Q: Which surface of the target does this nanobody cover? The target is a bacterial ferrous iron transporter FeoA-like domain-containing protein.

Target sequence: MKEHRSIRQMAVGEKACIARISAEGELGRRIRDMGLVPGAEVEIVGRAPLNDPVALRLKGFTLSLRNNEADYLFVAKRNGDQA

Starting nanobody: QVQLVESGGGLVQAGGSLRLSCAASGSIFIILQMGWYRQAPGKQRELVAVIYSNGRAAYADSVEGRSTISSDNAKNTVYLQLSSLKPEDTAVYYCNAAIAFDSGFTGVDEYWGQGTQVTVSS

Structure prediction before any mutation:
Amino acid sequence: MKEHRSIRQMAVGEKACIARISAEGELGRRIRDMGLVPGAEVEIVGRAPLNDPVALRLKGFTLSLRNNEADYLFVAKRNGDQA
Amino acid sequence: QVQLVESGGGLVQAGGSLRLSCAASGSIFIILQMGWYRQAPGKQRELVAVIYSNGRAAYADSVEGRSTISSDNAKNTVYLQLSSLKPEDTAVYYCNAAIAFDSGFTGVDEYWGQGTQVTVSS
Repeated sequence: MKEHRSIRQMAVGEKACIARISAEGELGRRIRDMGLVPGAEVEIVGRAPLNDPVALRLKGFTLSLRNNEADYLFVAKRNGDQA
Repeated sequence: QVQLVESGGGLVQAGGSLRLSCAASGSIFIILQMGWYRQAPGKQRELVAVIYSNGRAAYADSVEGRSTISSDNAKNTVYLQLSSLKPEDTAVYYCNAAIAFDSGFTGVDEYWGQGTQVTVSS
């Protein structure tokens, strides 16, 4: 099924829920430690001038991800989680 | 390092209007998002309105149709026009911003203002 979009495909102001994270090891741990986990709602608040990195807002904080980090994060519509 | 300063609050009669301003100062590359939250006594803080650097805006249902958020990016300032004010709009209004400090987005963070009181009398 192609229901999961990359973070890169989200528009500024778009909100979605993280559905899948394909990163492991140190990168996966770093992503999880930032609060980027399945079920978390994320909002695109901006992209840097060359579309890399992207700035995300989560509940209570804001962070930036480079595209090579964001490529491991996939999202689904906010109307429900698909575990 | 970044400061958000709200202004424009005060006492107004029901049916009246107010314009809130929030100016960001400090070393800023771009303000990604600015917005307004409010907290009434005994209630949780709630979103009122938000505007992104591309000009897109979003509003809470409770103020949709009675509020307009706008920005002057050259001045790092956002405005919230509230009209048809009701006693239920009485709250402390807080400015909030998500800010990037360089074009590489090596640092992004969020900031809150100190709040400005809006009191709507009947």

A: It covers a face built mostly of strands, where the target's V45 and A55 offer nonpolar surface and E43, R57, T62 and S64 offer polar partners. It also reaches the target loops carrying V12 and P49. Every structure and outcome here is computed, and none is measured. Numbering is sequential along each chain, with no antibody scheme.

Q: Trial 1 mutates the binder with Y52→E/T106→D. What do those residues touch?

A: Y52, in CDR2, lies against the target's V12, G13, E43 and V45 and hydrogen-bonds to E43, while T106, in CDR3, has no regular partner. Computed binding goes down, and no reliable pose emerges. Replacing the ring with a negative charge beside E43 is a plausible cause, though the mutations are not separated.

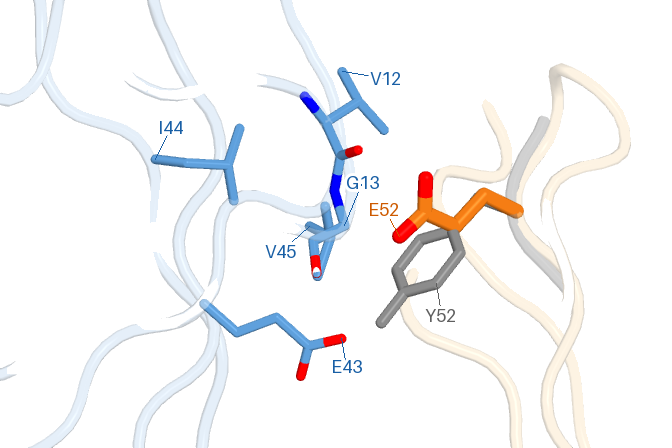
Y52→E is overlaid on the earlier pose near target V12, G13, E43 and V45, with the old side chain gray, the new one orange and the target blue. In every panel, a dashed line is a polar contact in that particular model; the text follows the consensus of the predictions, so the two can differ.

Q: What about V108→T in trial 2?

A: V108, in CDR3, rests on the target's S64. The predicted effect is negative, and the binder's placement becomes uncertain. Threonine has nearly the shape of valine, so its polarity may be the problem. The starting design remains the current lead.

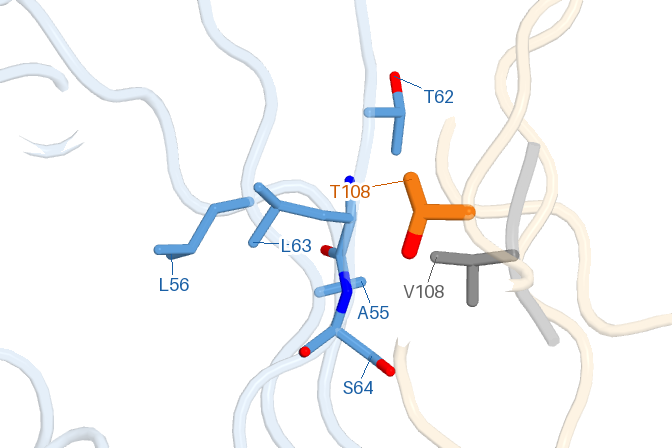
V108→T is overlaid on the earlier pose beside target A55, T62 and S64.

Q: How does A98→V fare in trial 3?

A: A98, in CDR3, only grazes the target's T62. Computed binding goes up, making this the current lead. Valine sits against T62, probably filling space that alanine leaves open. The binder's V108 gains a backbone hydrogen bond to T62, while its E110 loses a hydrogen bond there and its Q33 comes off the target's V45.

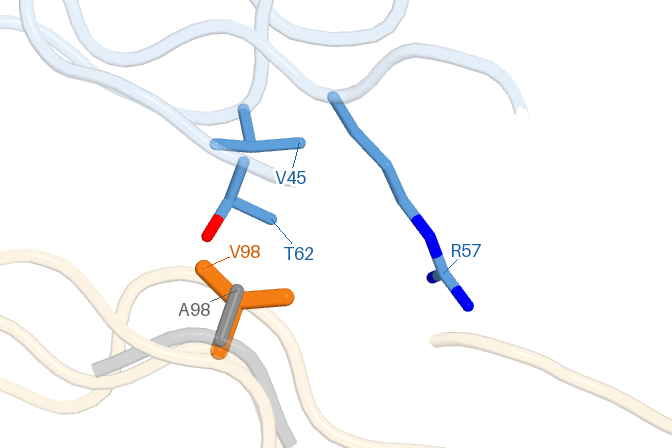
A98→V is shown with target V45, R57 and T62.

Q: Trial 4 is L32→A. What happens?

A: L32, in CDR1, leans on the target's V45. The predicted effect is strongly negative, with no dependable pose. Alanine is likely too short to cover that hydrophobic surface from this position.

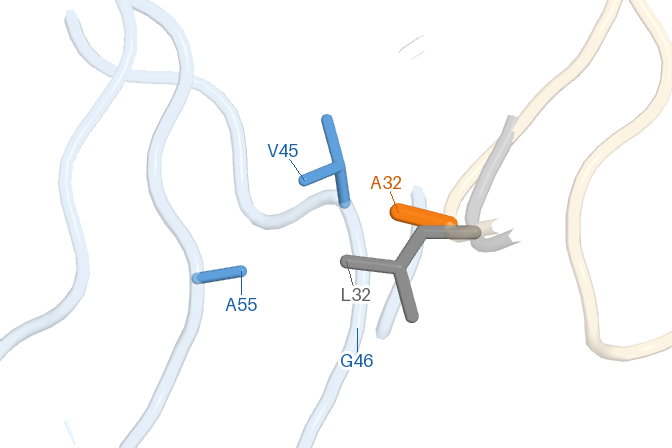
L32→A is overlaid on the earlier pose near target V45, G46 and A55.

Q: And S103→R in trial 5?

A: S103, in CDR3, touches the target's P49. Computed binding is about the same, so the current lead keeps serine. Arginine also meets P49, which suggests that this contact tolerates very different side chains.

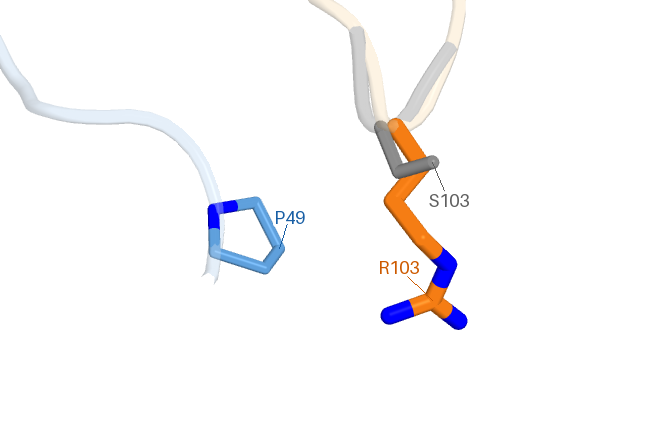
S103→R is shown beside target P49.

Q: What does R56→Q do in trial 6?

A: R56, in CDR2, hydrogen-bonds to the target's V12 backbone in the starting design, but only brushes V12, G13 and E14 in the current lead. Computed binding goes down sharply, and the pose is unresolved. Such light contacts do not explain the size of the drop, although attraction to the acidic E14 may contribute.

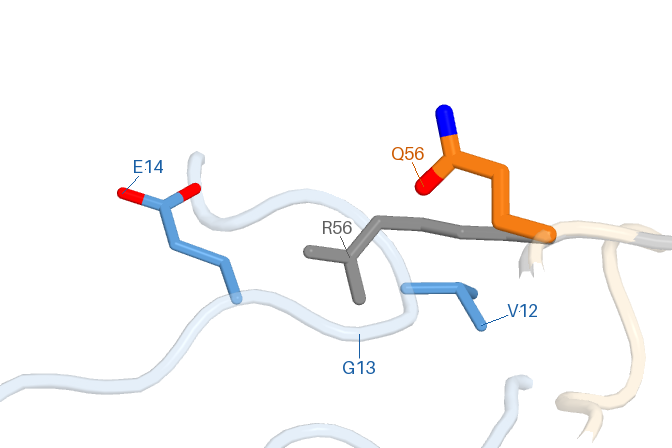
R56→Q is overlaid on the earlier pose near target V12, G13 and E14.

Q: Trial 7 combines F29→I/V98→T. What follows?

A: F29, in CDR1, contacts the target's P49 at this stage, and V98 contacts its T62. The predicted effect is large and negative, leaving no trustworthy pose. Losing a ring against proline could hurt, as could making position 98 polar, but neither can be singled out.

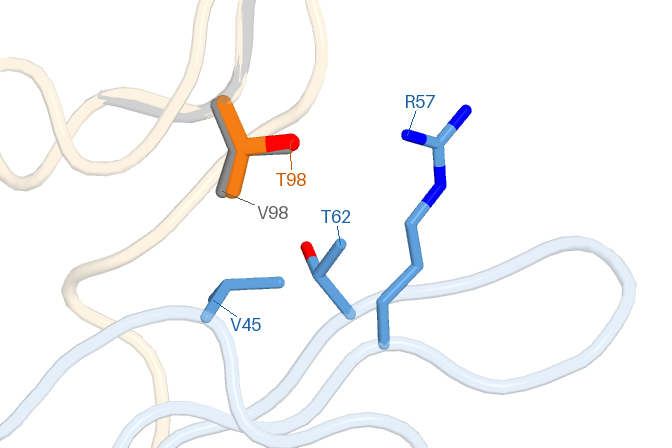
V98→T is overlaid on the earlier pose with target V45, R57 and T62.

Q: What comes of D109→T in trial 8?

A: D109, in CDR3, skims the target's T62. The predicted effect is neutral, and the mutation is not kept. Threonine makes equally light contact, and the binder's Q33 returns to the target's V45. The charge at 109 seems to matter little.

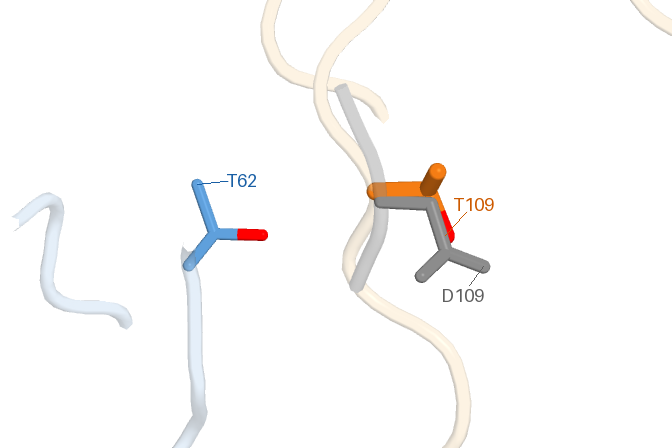
D109→T is shown beside target T62.

Q: How about R56→D in trial 9?

A: The arginine still lies loosely by the target's V12, G13 and E14. Computed binding goes far down, with no convincing placement. Aspartate could repel E14, but neutral glutamine is also very costly, so the loss of arginine itself is the likelier shared cause.

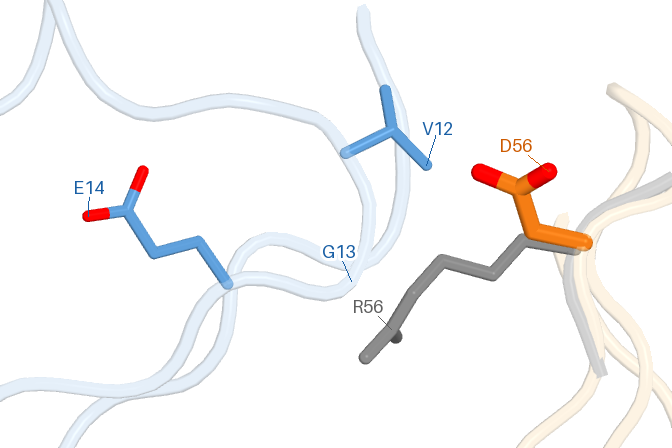
R56→D is shown with target V12, G13 and E14.

Q: Trial 10 is A58→N/F105→Y. Where do these sit?

A: A58, in CDR2, has no consistent contact. F105, in CDR3, nestles among the target's R47, A48, P53 and A55, and its backbone hydrogen-bonds to S64. The predicted effect is positive, and both mutations enter the current lead.

N58 hydrogen-bonds to the backbone of the target's G13. Y105 keeps the earlier contacts, adds G46 and hydrogen-bonds to the R47 backbone. Elsewhere, the binder's Q33 and Y37 settle against the target's V45 and R57, respectively. Both new side chains may help by satisfying target backbone groups, but this trial cannot divide the credit.

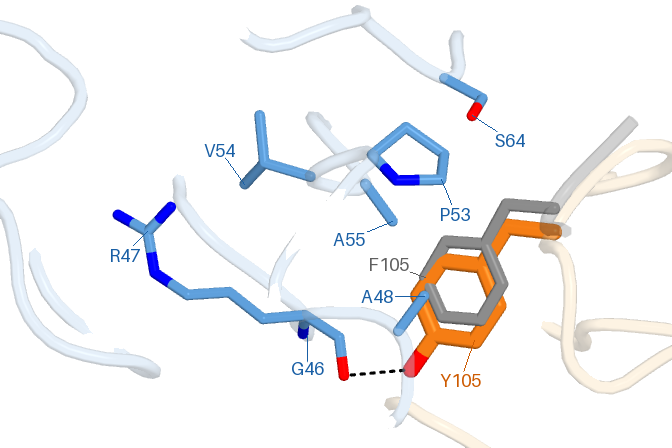
F105→Y is shown among target G46, R47, A48, P53, A55 and S64.

Q: What happens with F29→P in trial 11?

A: In the current lead, F29 has no lasting contact with the target. Computed binding goes down. Proline makes none either, and the binder's Y105 adds contact with the target's V54, so the contacts do not explain the loss. Proline may constrain CDR1 unfavorably.

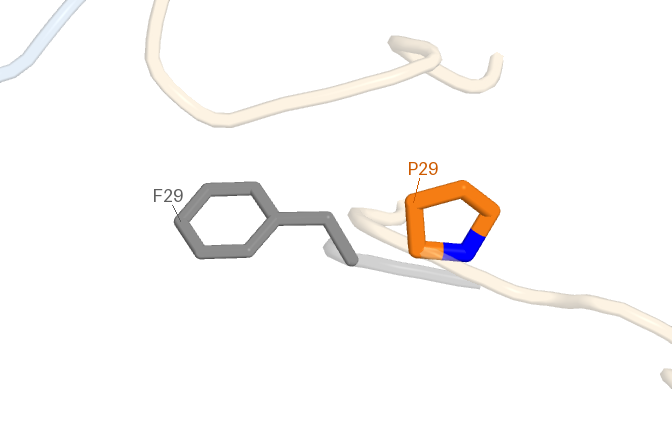
F29→P is shown with no target residue close enough to draw.

Q: And G104→D in trial 12?

A: G104, in CDR3, just reaches the target's P53. The predicted effect is negative. Aspartate grazes P53 and the target's R66 without forming a salt bridge, and the binder's S103 comes away from the target's P49. The loop may need glycine's backbone freedom.

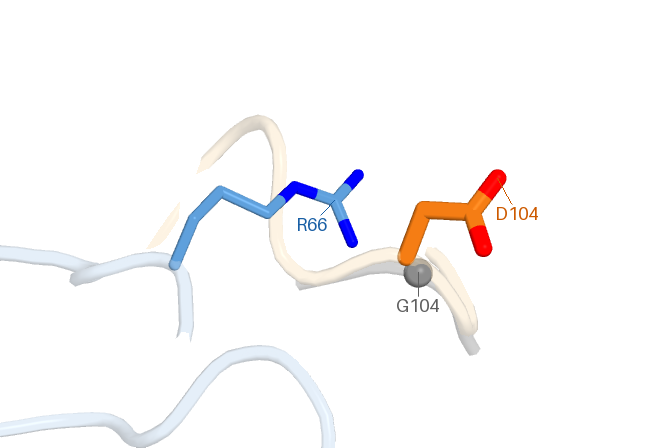
G104→D is shown near target R66.

Q: Trial 13 pairs Y52→F/Y105→G. What is the result?

A: Y52 covers the target's V12, G13, E43 and V45, with a hydrogen bond to E43. Y105 covers the target's G46 to A48, P53 and A55, with hydrogen bonds to R47 and S64. Computed binding goes down steeply, and the binder has no clear placement. Removing the whole side chain at 105 probably costs much, though the lost hydroxyl at 52 may also count.

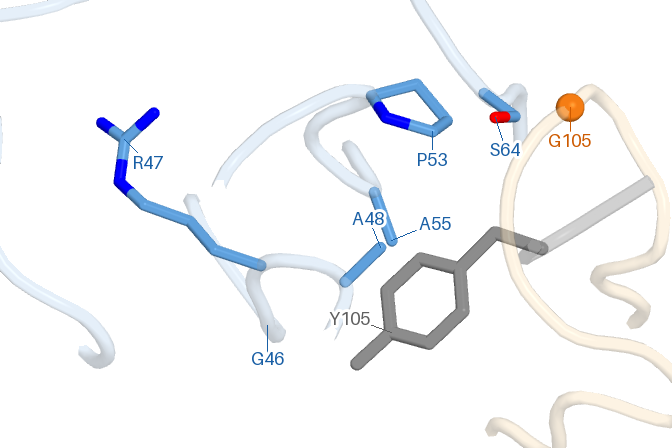
Y105→G is overlaid on the earlier pose among target G46, R47, A48, P53, A55 and S64.

Q: What does Q33→A do in trial 14?

A: Q33, in CDR1, hydrogen-bonds to the target's E43 and R57 and touches V45. Computed binding goes up, and this becomes the current lead. Alanine keeps only the V45 contact. The binder's framework Y37 lets go of R57, while its N54 gains contact with the target's V12. Glutamine's hydrogen bonds may not repay the cost of taking its amide out of water, or a smaller residue may let the surfaces fit better.

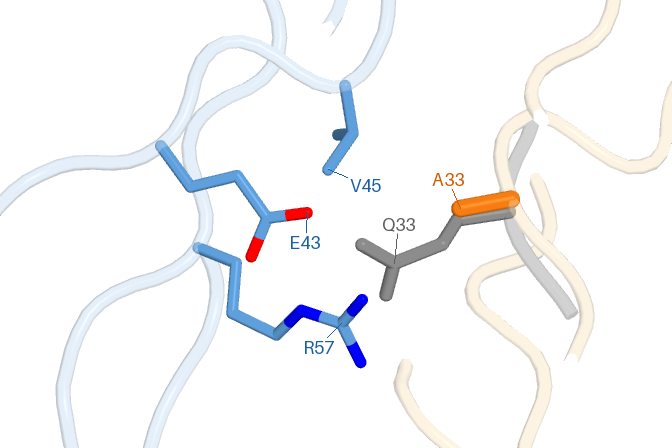
Q33→A is shown with target E43, V45 and R57.

Q: Trial 15 changes the same position with A33→T. How does it compare?

A: A33 presents its methyl group to the target's V45. The predicted effect is negative. Threonine touches V45 too, so the contacts offer no explanation. Like glutamine, it may be too large or too polar to fit as well as alanine.

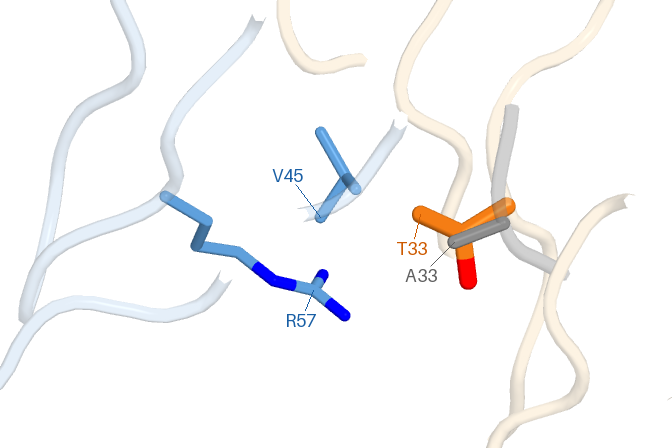
A33→T is shown beside target V45 and R57.

Q: What about V98→L in trial 16?

A: V98 now lies against the target's R57 and T62. Computed binding goes down by a wide margin. Leucine keeps R57 but trades T62 for V45, which the binder's A33 stops touching. The binder's Y37 regains its hydrogen bond to R57. Leucine seems to overfill a space that alanine underfills.

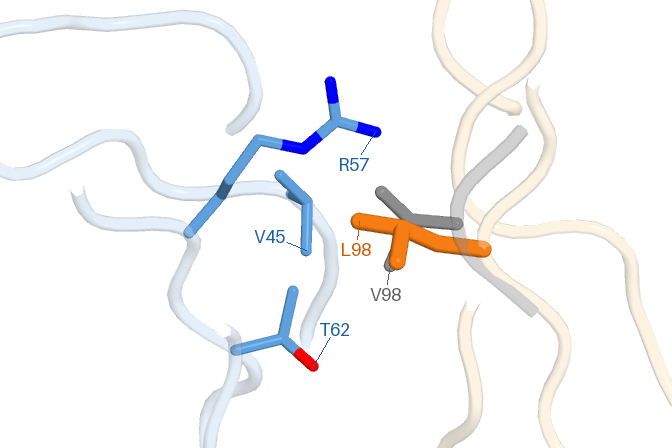
V98→L is shown with target V45, R57 and T62.

Q: How does G104→P fare in trial 17?

A: The glycine has only a glancing contact with the target's P53. The predicted effect is negative. Proline finds no steady partner, and the pose moves: the binder's F29 and I30 meet the target's P49, and its L32 slides from V45 to G46. Its A33 also leaves V45, and its V98 leaves R57. As with aspartate, the loop may be losing a shape that glycine allows.

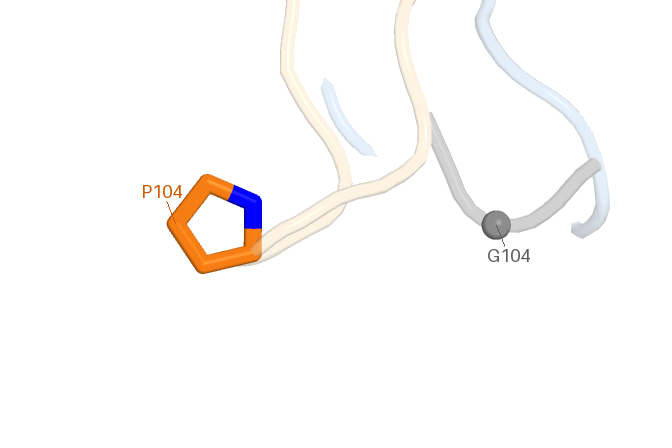
G104→P is shown with the old binder overlaid on the new pose and no target residue close enough to draw.

Q: Trial 18 is S103→R/Y105→F. What happens?

A: S103 touches the target's P49, and Y105 spans its G46 to A48, P53 and A55, hydrogen-bonding to R47 and S64. Computed binding goes down. Arginine keeps P49, and phenylalanine keeps everything but the bond to the R47 backbone. The binder's A33 also loses the target's V45. Since S103→R alone is neutral in an earlier design, the missing hydroxyl is the likelier cause.

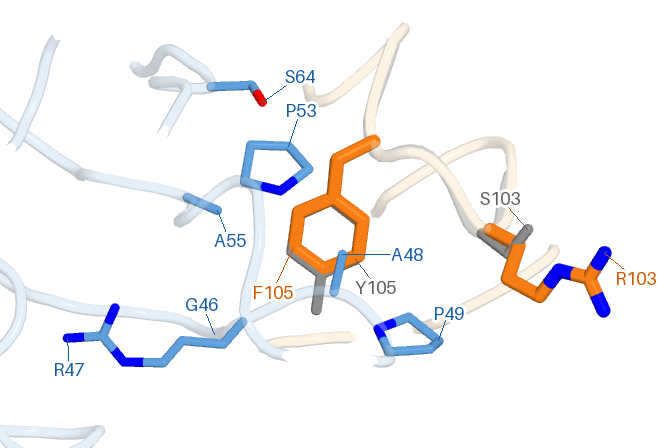
S103→R/Y105→F is shown with target G46, R47, A48, P49, P53, A55 and S64.

Q: And Y105→S in trial 19?

A: The tyrosine occupies that same patch around the target's R47 and P53. The predicted effect is strongly negative. Serine makes only a backbone hydrogen bond to the target's R66, and the binder repositions. Its L32 and A33 leave V45 and its V98 leaves R57, while its F29, L32 and Y37 pick up the target's P49, G46 and R57, respectively. A hydroxyl apparently needs the ring to place it and to cover this patch.

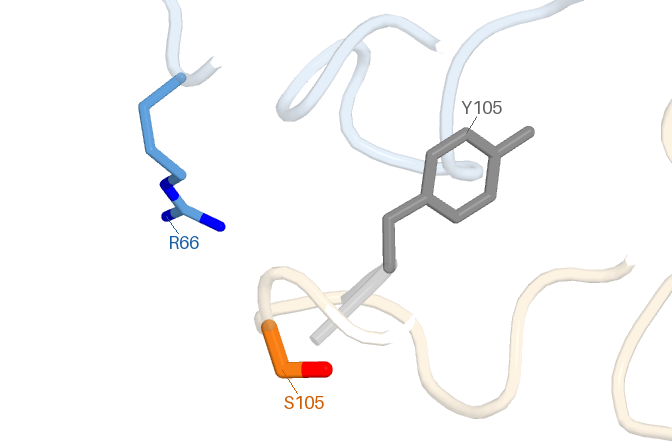
Y105→S is shown near target R66, with the old binder overlaid on the new pose.

Q: Which design is best overall?

A: The design from trial 14, carrying Q33→A/A58→N/A98→V/F105→Y. Its computed binding is far above that of the start, with moderate confidence in the predicted interface.

Final sequence: QVQLVESGGGLVQAGGSLRLSCAASGSIFIILAMGWYRQAPGKQRELVAVIYSNGRANYADSVEGRSTISSDNAKNTVYLQLSSLKPEDTAVYYCNAVIAFDSGYTGVDEYWGQGTQVTVSS

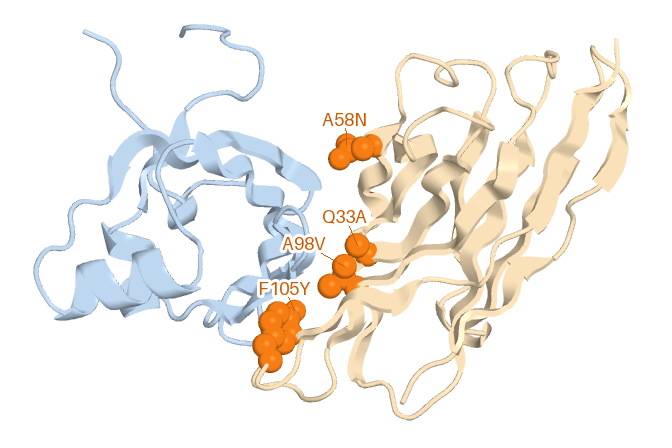
The whole final complex is shown with the target pale blue, the binder pale orange and the side chains that differ from the start as orange spheres.

Q: What does this target want from a binder?

A: The predictions favor two binder tyrosines that combine packing with hydrogen bonding: Y105 on the target's patch around R47 and P53, and Y52 by its V12 and E43. They also favor carefully sized nonpolar residues, with L32 and A33 on the target's V45, V98 against its R57 and T62, and V108 on its A55.

Around these, the favored design has R56 and N58 bonding to the target's backbone at V12 and G13. Its N96 and E110 engage the target's R57, though neither is varied. Glycine is preferred at binder position 104, while 103 and 109 appear more tolerant.

The predictions argue against shrinking binder residues 32 or 105, enlarging A33 or V98, replacing R56, making 108 polar, or placing proline at 29 or 104.